The binder covered a largely helical surface of the sensor of an ECF-type sigma factor from Sunxiuqinia, where aromatic and aliphatic side chains lay among lysines, arginines and glutamates. The target sequence may represent a single domain of that protein. All structures and binding outcomes here came from computer prediction, not from experiment.

Target sequence: MKRLILFFLTIATASGFLMAQPNKKHSEDWIQKIKAEKVAFLTQKLELTPGEAQKFWPVYNEFEEKRFEIHMKRREMEWETMDKLEGLNQEQLKKITVDFIGLFQKEADLMKDYNEKFFEVLPAKKVVMLYDMENDFRSHMLREYKDKQKDDKR

Starting binder: MEVSDERAEEVRELARMVIYLLIYLYPDLTFSQFRKIAKKLEKISDNDIDEIEDFKEAVISNDFDELLEFVEE

The two are predicted to dock like this:
Amino acid sequence: MKRLILFFLTIATASGFLMAQPNKKHSEDWIQKIKAEKVAFLTQKLELTPGEAQKFWPVYNEFEEKRFEIHMKRREMEWETMDKLEGLNQEQLKKITVDFIGLFQKEADLMKDYNEKFFEVLPAKKVVMLYDMENDFRSHMLREYKDKQKDDKR
Amino acid sequence: MEVSDERAEEVRELARMVIYLLIYLYPDLTFSQFRKIAKKLEKISDNDIDEIEDFKEAVISNDFDELLEFVEE
Repeated sequence: MKRLILFFLTIATASGFLMAQPNKKHSEDWIQKIKAEKVAFLTQKLELTPGEAQKFWPVYNEFEEKRFEIHMKRREMEWETMDKLEGLNQEQLKKITVDFIGLFQKEADLMKDYNEKFFEVLPAKKVVMLYDMENDFRSHMLREYKDKQKDDKR
Repeated sequence: MEVSDERAEEVRELARMVIYLLIYLYPDLTFSQFRKIAKKLEKISDNDIDEIEDFKEAVISNDFDELLEFVEE
């Protein structure tokens, strides 16, 4: 069972979202709901015009997919490292730190590349706001779920 | 048909989705926090699809502190 999480991390990037389940439609609907909430949130907060939204969202979705893959690899590496930590020698530990830094470098390179692409489809002020609002989205989603639960109880 | 084998595979598939949601919604978890949550999920995944659904709802519905409290149970 210790390897179950590693197996999930390896698979989740390509197909975990679409995997067969007893309520397959519910699982797929859930991830799509969260993505749709992000679309609504950022469209509102950035005050995207229809033209901006049409050009922006394909670029942003591609960026998010690639960034998610990097985050998946980071979690996999963290898990493997700590699971094996006591059995690793100094050269192995040193290589692992280089690999960790490499993953942060990959994310920074991805962000630099997509920053140029965002300026092609959005005004500069909205690109700055995008980076500010991304961290707020998760907090927004959590607050929205809590508020909906209170209203449903009423 | 083997209901227990089919159920176990369904539980594993739901667990995959929960891990996806953890990474997507909580990219800022420390490794220690992520490992705690993932280990609790790993213990559940062979036993009960309803328990995995409850875990999924906890991931989606709670902030970090509430999720960590749920895991500590």

Each mutant was built on the best design so far, called the baseline, and compared with it. All replacements were in the binder.

## Mutant 1: K39E

Lys39, in the binder's second helix, lay against the target's Trp79. With K39E, predicted binding was stronger, and the mutant became the baseline.

Glu39 kept that contact. The binder's Tyr20 moved from target Ile31 to Met72, and target Arg138 gained a hydrogen bond to the binder's Tyr26 while losing its bonds to Leu25 and Asp28. A negative charge may have suited this arginine-rich surface, though Glu39 showed no salt bridge to it.

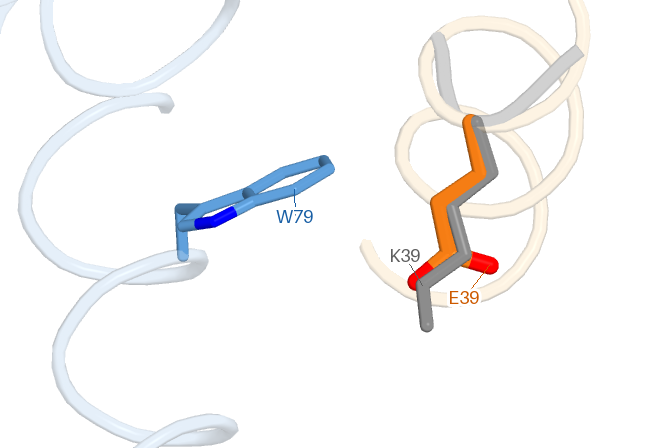
K39E beside target Trp79, with the old side chain in gray, the new one in orange and the target in blue. Each close-up shows one of several predicted models, with close polar atoms joined by dashes; the description keeps to bonds found in a majority of the models.

## Mutant 2: I19V + E57Q + V59A

Ile19, in the first helix, touched target Phe8. In the third helix, Glu57 hydrogen-bonded to target Tyr145, and the backbone of Val59 to Arg138. This mutant was expected to be a much weaker binder and was dropped.

The binder shifted position: Val19 touched target Phe7 and Phe8, Gln57 had no steady partner, and Ala59 met Trp30. Losing the bonds to Tyr145 and Arg138 may have loosened the third helix.

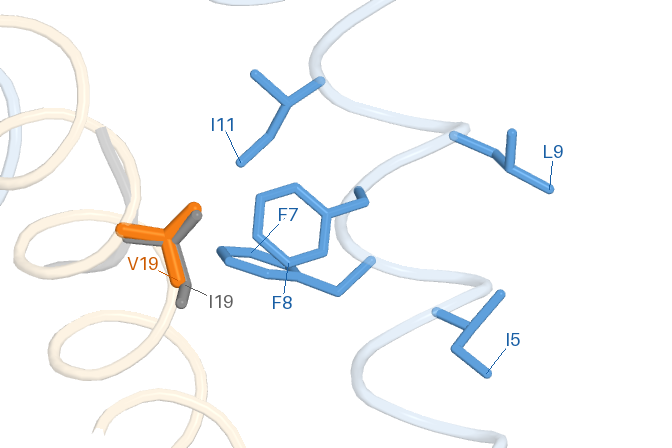
I19V near target Ile5, Phe7, Phe8, Leu9 and Ile11.

## Mutant 3: I49L

Ile49, in the third helix, had no steady contact with the target. Predicted binding was weaker after I49L, so isoleucine stayed.

Leu49 made no steady contact either, but the binder's Leu25 and Tyr26 lost interactions with target Arg138. The effect was presumably indirect, perhaps through the way the differently branched side chain fitted within the binder.

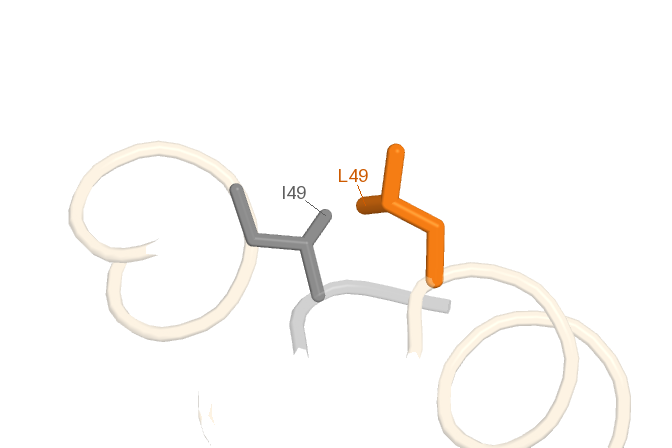
I49L, with no target residue close enough to be drawn.

## Mutant 4: M17I + R35V + E57I

Met17, in the first helix, rested on target Ile31. Arg35, in the second, touched target Trp79 and formed a salt bridge with Asp83, while Glu57 hydrogen-bonded to Tyr145. The combination gave far weaker predicted binding and was not kept.

In a shifted pose, Ile17 met target Ser27 and Trp30. Val35 and Ile57 still touched their aromatic partners but could not supply the salt bridge or hydrogen bond, a plausible part of the cost.

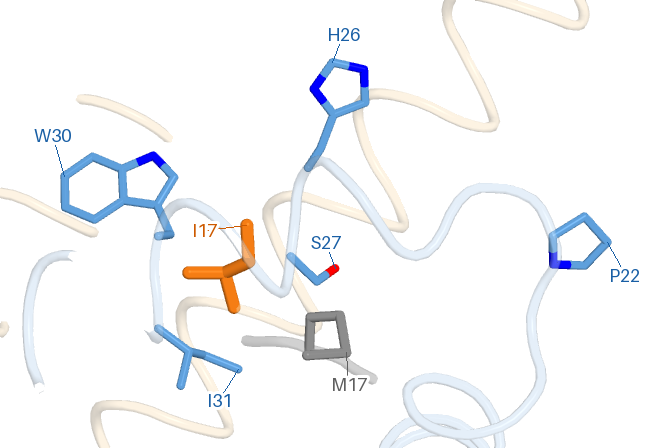
M17I among target Ser27, Trp30 and Ile31.

## Mutant 5: L14F + V18M + L25H

Along the first helix, Leu14 and Val18 sat against target Trp30, and Leu25 against Ile34 and Arg138. The mutant was expected to bind much more weakly, and the baseline stood.

No reliable placement of the binder emerged. Larger side chains may have crowded Trp30, or a polar histidine may have fitted poorly beside Ile34; these possibilities could not be separated.

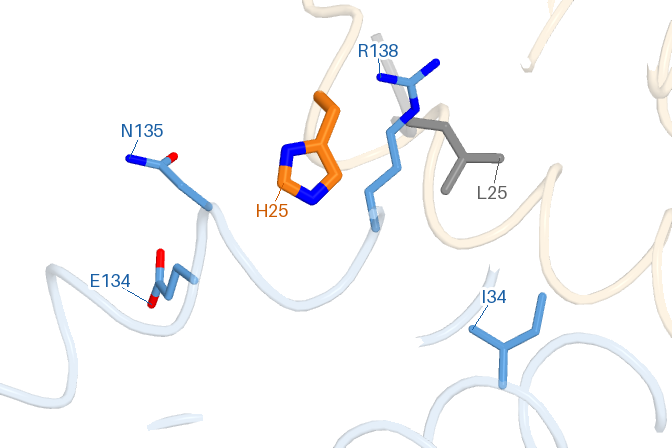
L25H near target Ile34, Glu134, Asn135 and Arg138.

## Mutant 6: R16K + E53Y + S61F

Arg16, in the first helix, touched target Phe8. In the third helix, Glu53 lay against target Trp30 and Ser61 against Tyr145. Predicted binding became stronger, and all three replacements entered the baseline.

Lys16 had no steady partner, whereas Tyr53 and Phe61 retained the contacts with Trp30 and Tyr145. Aromatic rings probably covered these target rings better than glutamate and serine had, though no replacement was tested alone. The gain came even though the binder's Glu57 lost its hydrogen bond to Tyr145.

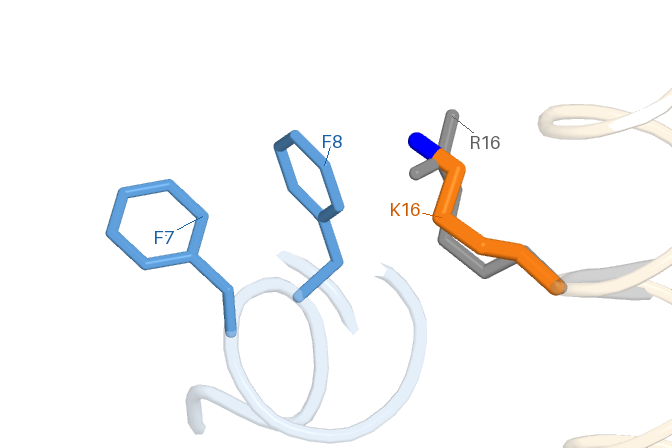
R16K near target Phe7 and Phe8.

## Mutant 7: A38D

Ala38, in the second helix, sat against target Trp79. A38D was expected to make a weaker binder and was set aside.

Asp38 still touched the tryptophan, while the binder's Leu25 lost contact with target Arg138. Pressing a carboxylate against the indole ring probably cost it water without offering a compensating partner. An acid had helped at neighboring position 39, so placement seemed to matter more than overall charge.

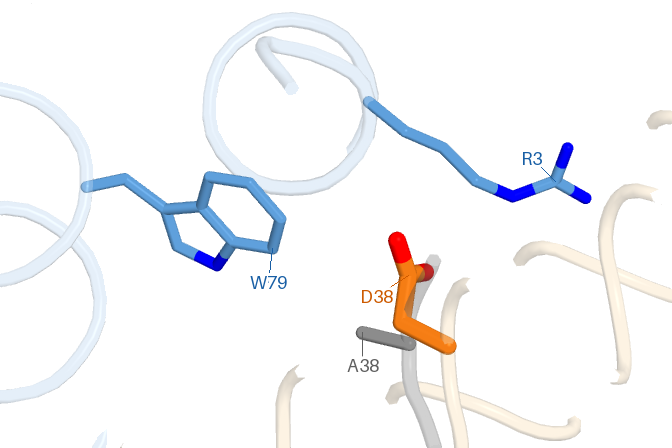
A38D beside target Arg3 and Trp79.

## Mutant 8: E10G + I19F + I60V

In this baseline, the first helix's Glu10 and Ile19 had no steady target contacts, and Ile60, in the third helix, bonded through its backbone to target Arg138. Predicted binding was essentially unchanged, and the baseline was retained.

Gly10 remained out of contact. Phe19 reached target Ile5, Phe8 and Leu9, and Val60 kept the backbone bond and added Ile34. The extra packing was either worth little or offset, perhaps by glycine's tendency to destabilize helices.

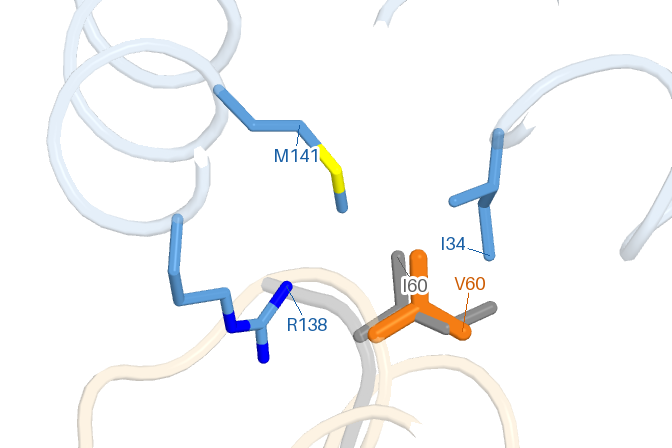
I60V near target Ile34, Arg138 and Met141.

## Mutant 9: M17T + P27T + F31Y

Met17 now lay on target Trp30. Pro27, in the loop after the first helix, made a backbone hydrogen bond to target Arg74, and Phe31, in the second helix, covered Glu78 and Met82. Weaker binding was predicted, so none of the replacements was kept.

Tyr31 preserved its contacts, but Thr27 only grazed the target. Thr17 hydrogen-bonded to target Ser27 and left Trp30, as did the binder's Leu14 and Leu21. The new polar bonds may not have repaid that lost nonpolar packing.

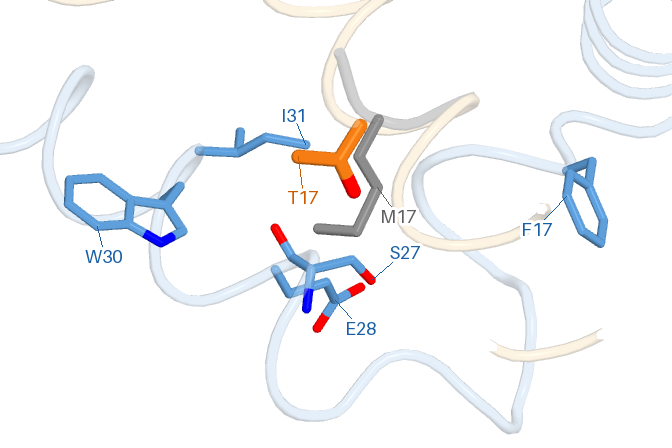
M17T near target Ser27, Glu28, Trp30 and Ile31.

## Mutant 10: E42D

Glu42, in the second helix, only brushed target Met1 and Lys2. E42D left predicted binding about the same and was not adopted.

Asp42 hydrogen-bonded to the target backbone from Met1 to Arg3 and touched Leu4. Either acid seemed able to serve at this helix start, where backbone amides lack partners, and the added contacts brought no evident benefit.

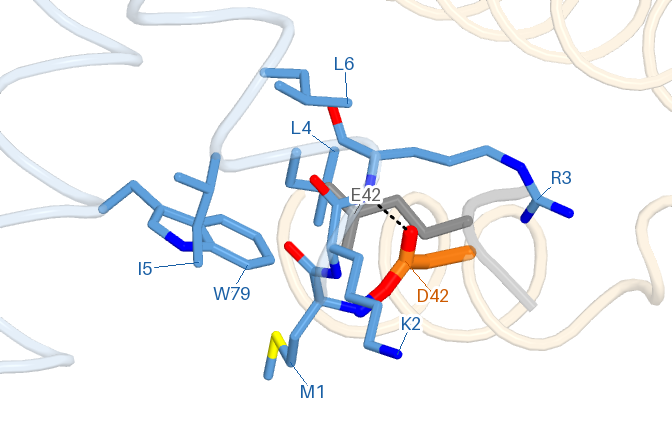
E42D beside the target's opening residues, Met1 to Leu6, and Trp79.

## Mutant 11: K56R

Lys56, in the third helix, leaned on target Trp30. The K56R mutant was expected to bind about as well as the baseline, which stayed in place.

Arg56 also leaned on Trp30, while the binder's Leu14 and Met17 left it and Tyr20 gained a hydrogen bond to target Lys35. Both long, positive side chains can lie along an indole ring, which may explain the even exchange.

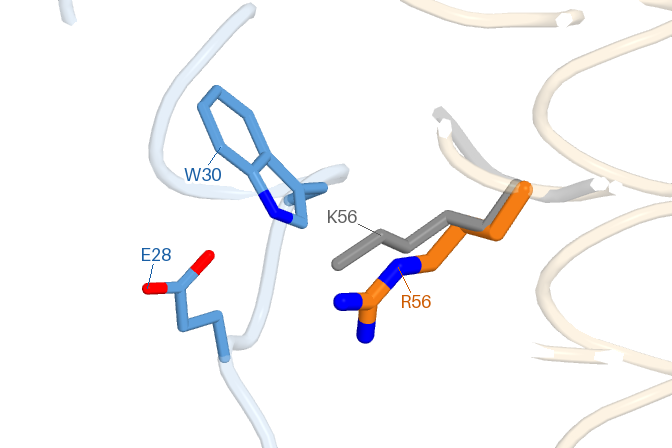
K56R near target Glu28 and Trp30.

## Mutant 12: I19V + L29F + E42R

Ile19 lacked a steady partner, the backbone of loop residue Leu29 bonded to target Arg75, and Glu42 skimmed Met1 and Lys2. Together the replacements weakened predicted binding and were discarded.

Val19 touched target Phe8, Phe29 kept the backbone bond, and Arg42 made only glancing contact with Phe8. A positive charge may have been unwelcome near target Lys2 and Arg3, but the contacts gave no clear explanation.

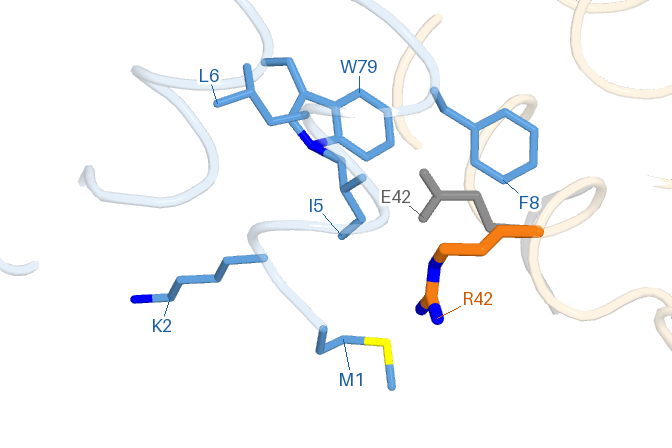
E42R near target Met1, Lys2, Phe8 and Trp79.

## Mutant 13: F31Y + Y53E + F61S

Phe31 covered target Glu78 and Met82, Tyr53 lay on Trp30, and Phe61 on Tyr145. The replacements at 53 and 61 restored the starting residues. Predicted binding was far weaker, and the baseline was unchanged.

The binder could not be placed with confidence. Since Tyr31 had kept its contacts in mutant 9, removal of the two third-helix rings seemed the likelier cause, although a contribution from F31Y could not be excluded.

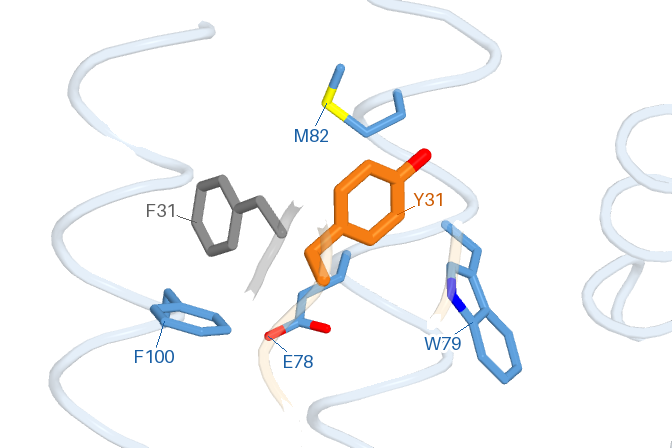
F31Y near target Glu78, Trp79, Met82 and Phe100.

## Mutant 14: Y20K + D28W + D50E

Tyr20, in the first helix, lay against target Phe68 and Met72. Loop residue Asp28 grazed target Arg75, and Asp50, in the third helix, had no steady partner. This mutant was expected to be a stronger binder and became the baseline.

Lys20 touched only Phe68, Trp28 still just grazed Arg75, and Glu50 stayed out of contact. These contacts did not explain the gain. The binder may have settled more closely nearby, since its Tyr24 picked up target Ile34 and Lys35, and its Pro27 picked up His71.

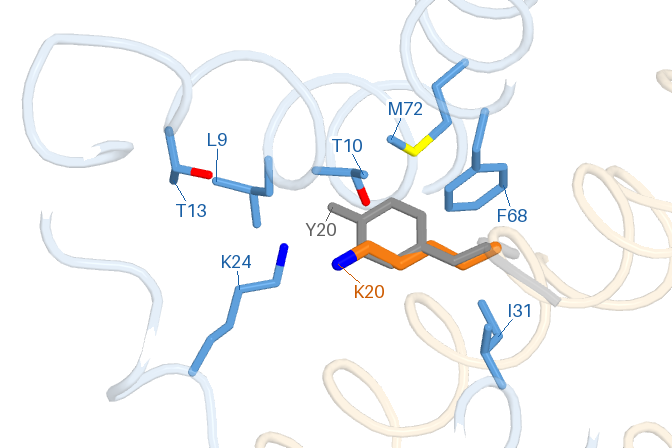
Y20K near target Ile31, Phe68 and Met72.

## Mutant 15: I19V + E42V + F61L

Ile19 now touched target Phe7, Glu42 hydrogen-bonded to the backbone of Arg3 and Leu4, and Phe61 lay on Tyr145. The prediction was for weaker binding, and the mutant was dropped.

Val19 met target Phe7 and Phe8, and Leu61 stayed on Tyr145. Val42 touched Leu4 but had no side-chain acceptor for the backbone amides. That loss, or the missing ring at 61, may have been responsible.

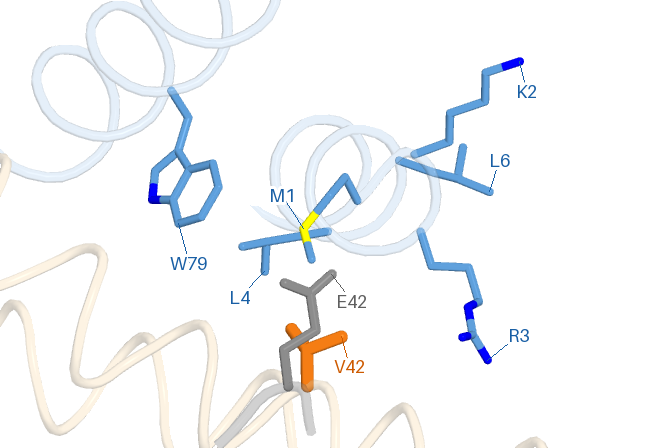
E42V near target Lys2, Arg3, Leu4 and Trp79.

## Mutant 16: E42L

Glu42 lay against target Lys2 and Arg3, with hydrogen bonds to the backbone of Arg3 and Leu4. With E42L alone, predicted binding was much weaker, so glutamate remained.

No dependable pose was found. Leucine could neither accept hydrogen bonds nor complement the nearby positive charges. Set beside the neutral result for aspartate, this suggested that the carboxylate mattered more than side-chain length.

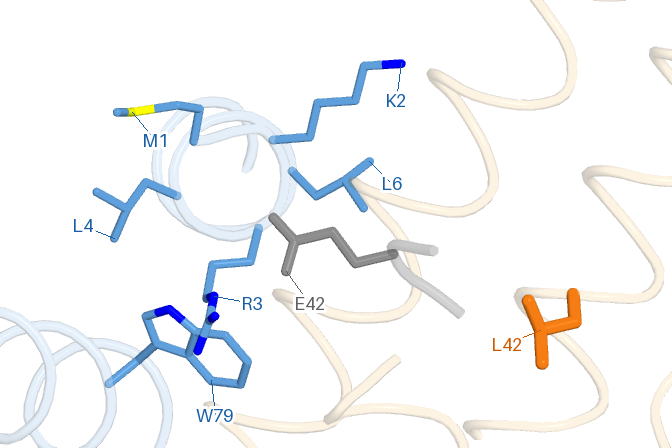
E42L laid onto the earlier design's pose, near target Lys2, Arg3, Leu4 and Trp79.

## Mutant 17: L21H

Leu21, in the first helix, nestled against target Trp30 and Ile31. L21H was expected to give a far weaker binder and was not carried forward.

His21 touched both residues and hydrogen-bonded to their backbone, but the binder's Leu14 and Val18 lost Trp30. The flat, polar ring probably disturbed a nonpolar cluster that was worth more than the new bonds.

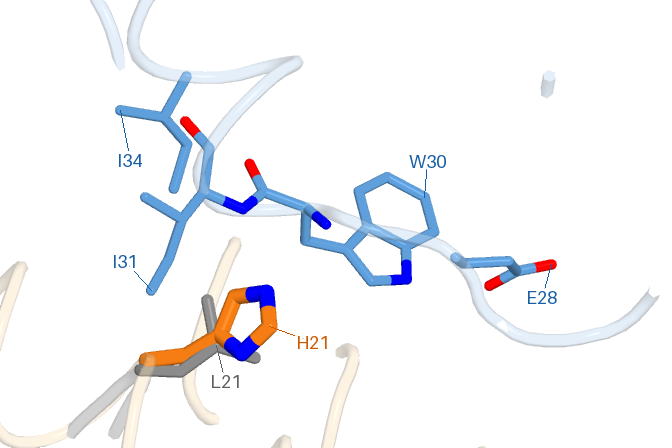
L21H among target Glu28, Trp30, Ile31 and Ile34.

## Mutant 18: L29Y + Y53W + F61L

Leu29 made its backbone bond to target Arg75, while Tyr53 and Phe61 lay on Trp30 and Tyr145. Much weaker predicted binding followed, leaving the baseline as it was.

Each new residue kept its predecessor's partner, yet the binder's Leu21 lost target Trp30 and Ile31. The bulkier Trp53 may have displaced the first helix from that patch, though the other replacements could also have contributed.

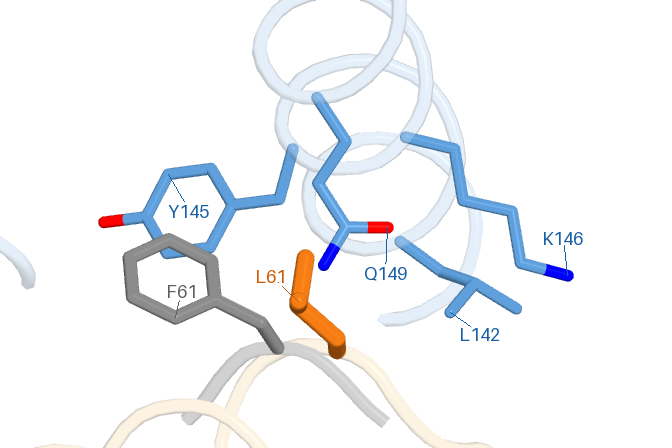
F61L near target Leu142, Tyr145, Lys146 and Gln149.

## Mutant 19: L21D + F61L + D63H

Leu21 sat on target Trp30 and Ile31, Phe61 on Tyr145, and loop residue Asp63 brushed Leu142 and Lys146. This mutant was expected to bind far more weakly and was discarded.

The pose changed: Asp21 retained only Ile31, Leu61 stayed on Tyr145, and His63 had no steady partner. The binder's Leu14, Met17 and Val18 all left Trp30. As with histidine, a polar residue at 21 probably disrupted the cluster, although here it was not the only change.

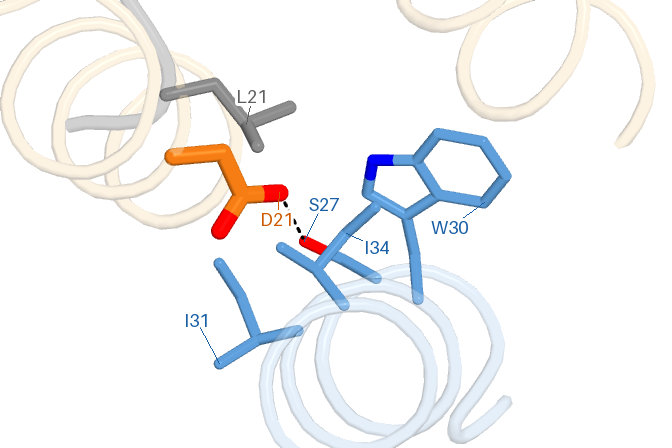
L21D near target Ser27, Trp30, Ile31 and Ile34.

## Design and target preferences

The best design was mutant 14, carrying R16K + Y20K + D28W + K39E + D50E + E53Y + S61F. Its predicted binding was far stronger than that of the starting binder, and its interface was modelled with confidence.

Final binder: MEVSDERAEEVRELAKMVIKLLIYLYPWLTFSQFRKIAEKLEKISDNDIEEIYDFKEAVIFNDFDELLEFVEE

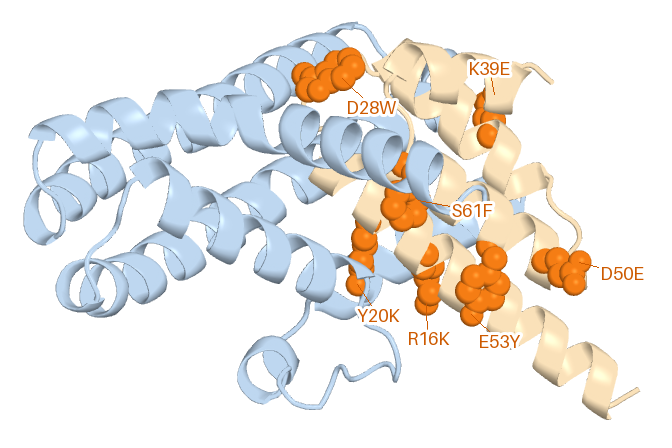
The whole final complex, with the target in pale blue, the binder in pale orange and side chains that differ from the start as orange spheres.

The predictions favored nonpolar cover for target Trp30 and Ile31, supplied by the binder's Leu14, Met17, Val18 and especially Leu21. They also favored Tyr53 on Trp30 and Phe61 on Tyr145, though these were only ever changed in combinations. Lysine and arginine served equally at 56. At 42 the preference was for an acid facing the start of the target's first helix.

Around target Trp79, the binder used Phe31, Phe34, Arg35 and the small Ala38, with glutamate favored over lysine at 39. Its Ile23 and Tyr24, never varied, covered target Phe68, while its backbone bonded to Arg75 through positions 27 and 29 and to Arg138 through 59, 60 and 62.

The predictions disfavored polar residues at 21, aspartate at 38, leucine at 42 and even leucine for isoleucine at 49, away from the interface. New hydrogen bonds did not improve predicted binding when they came at the expense of packing around Trp30.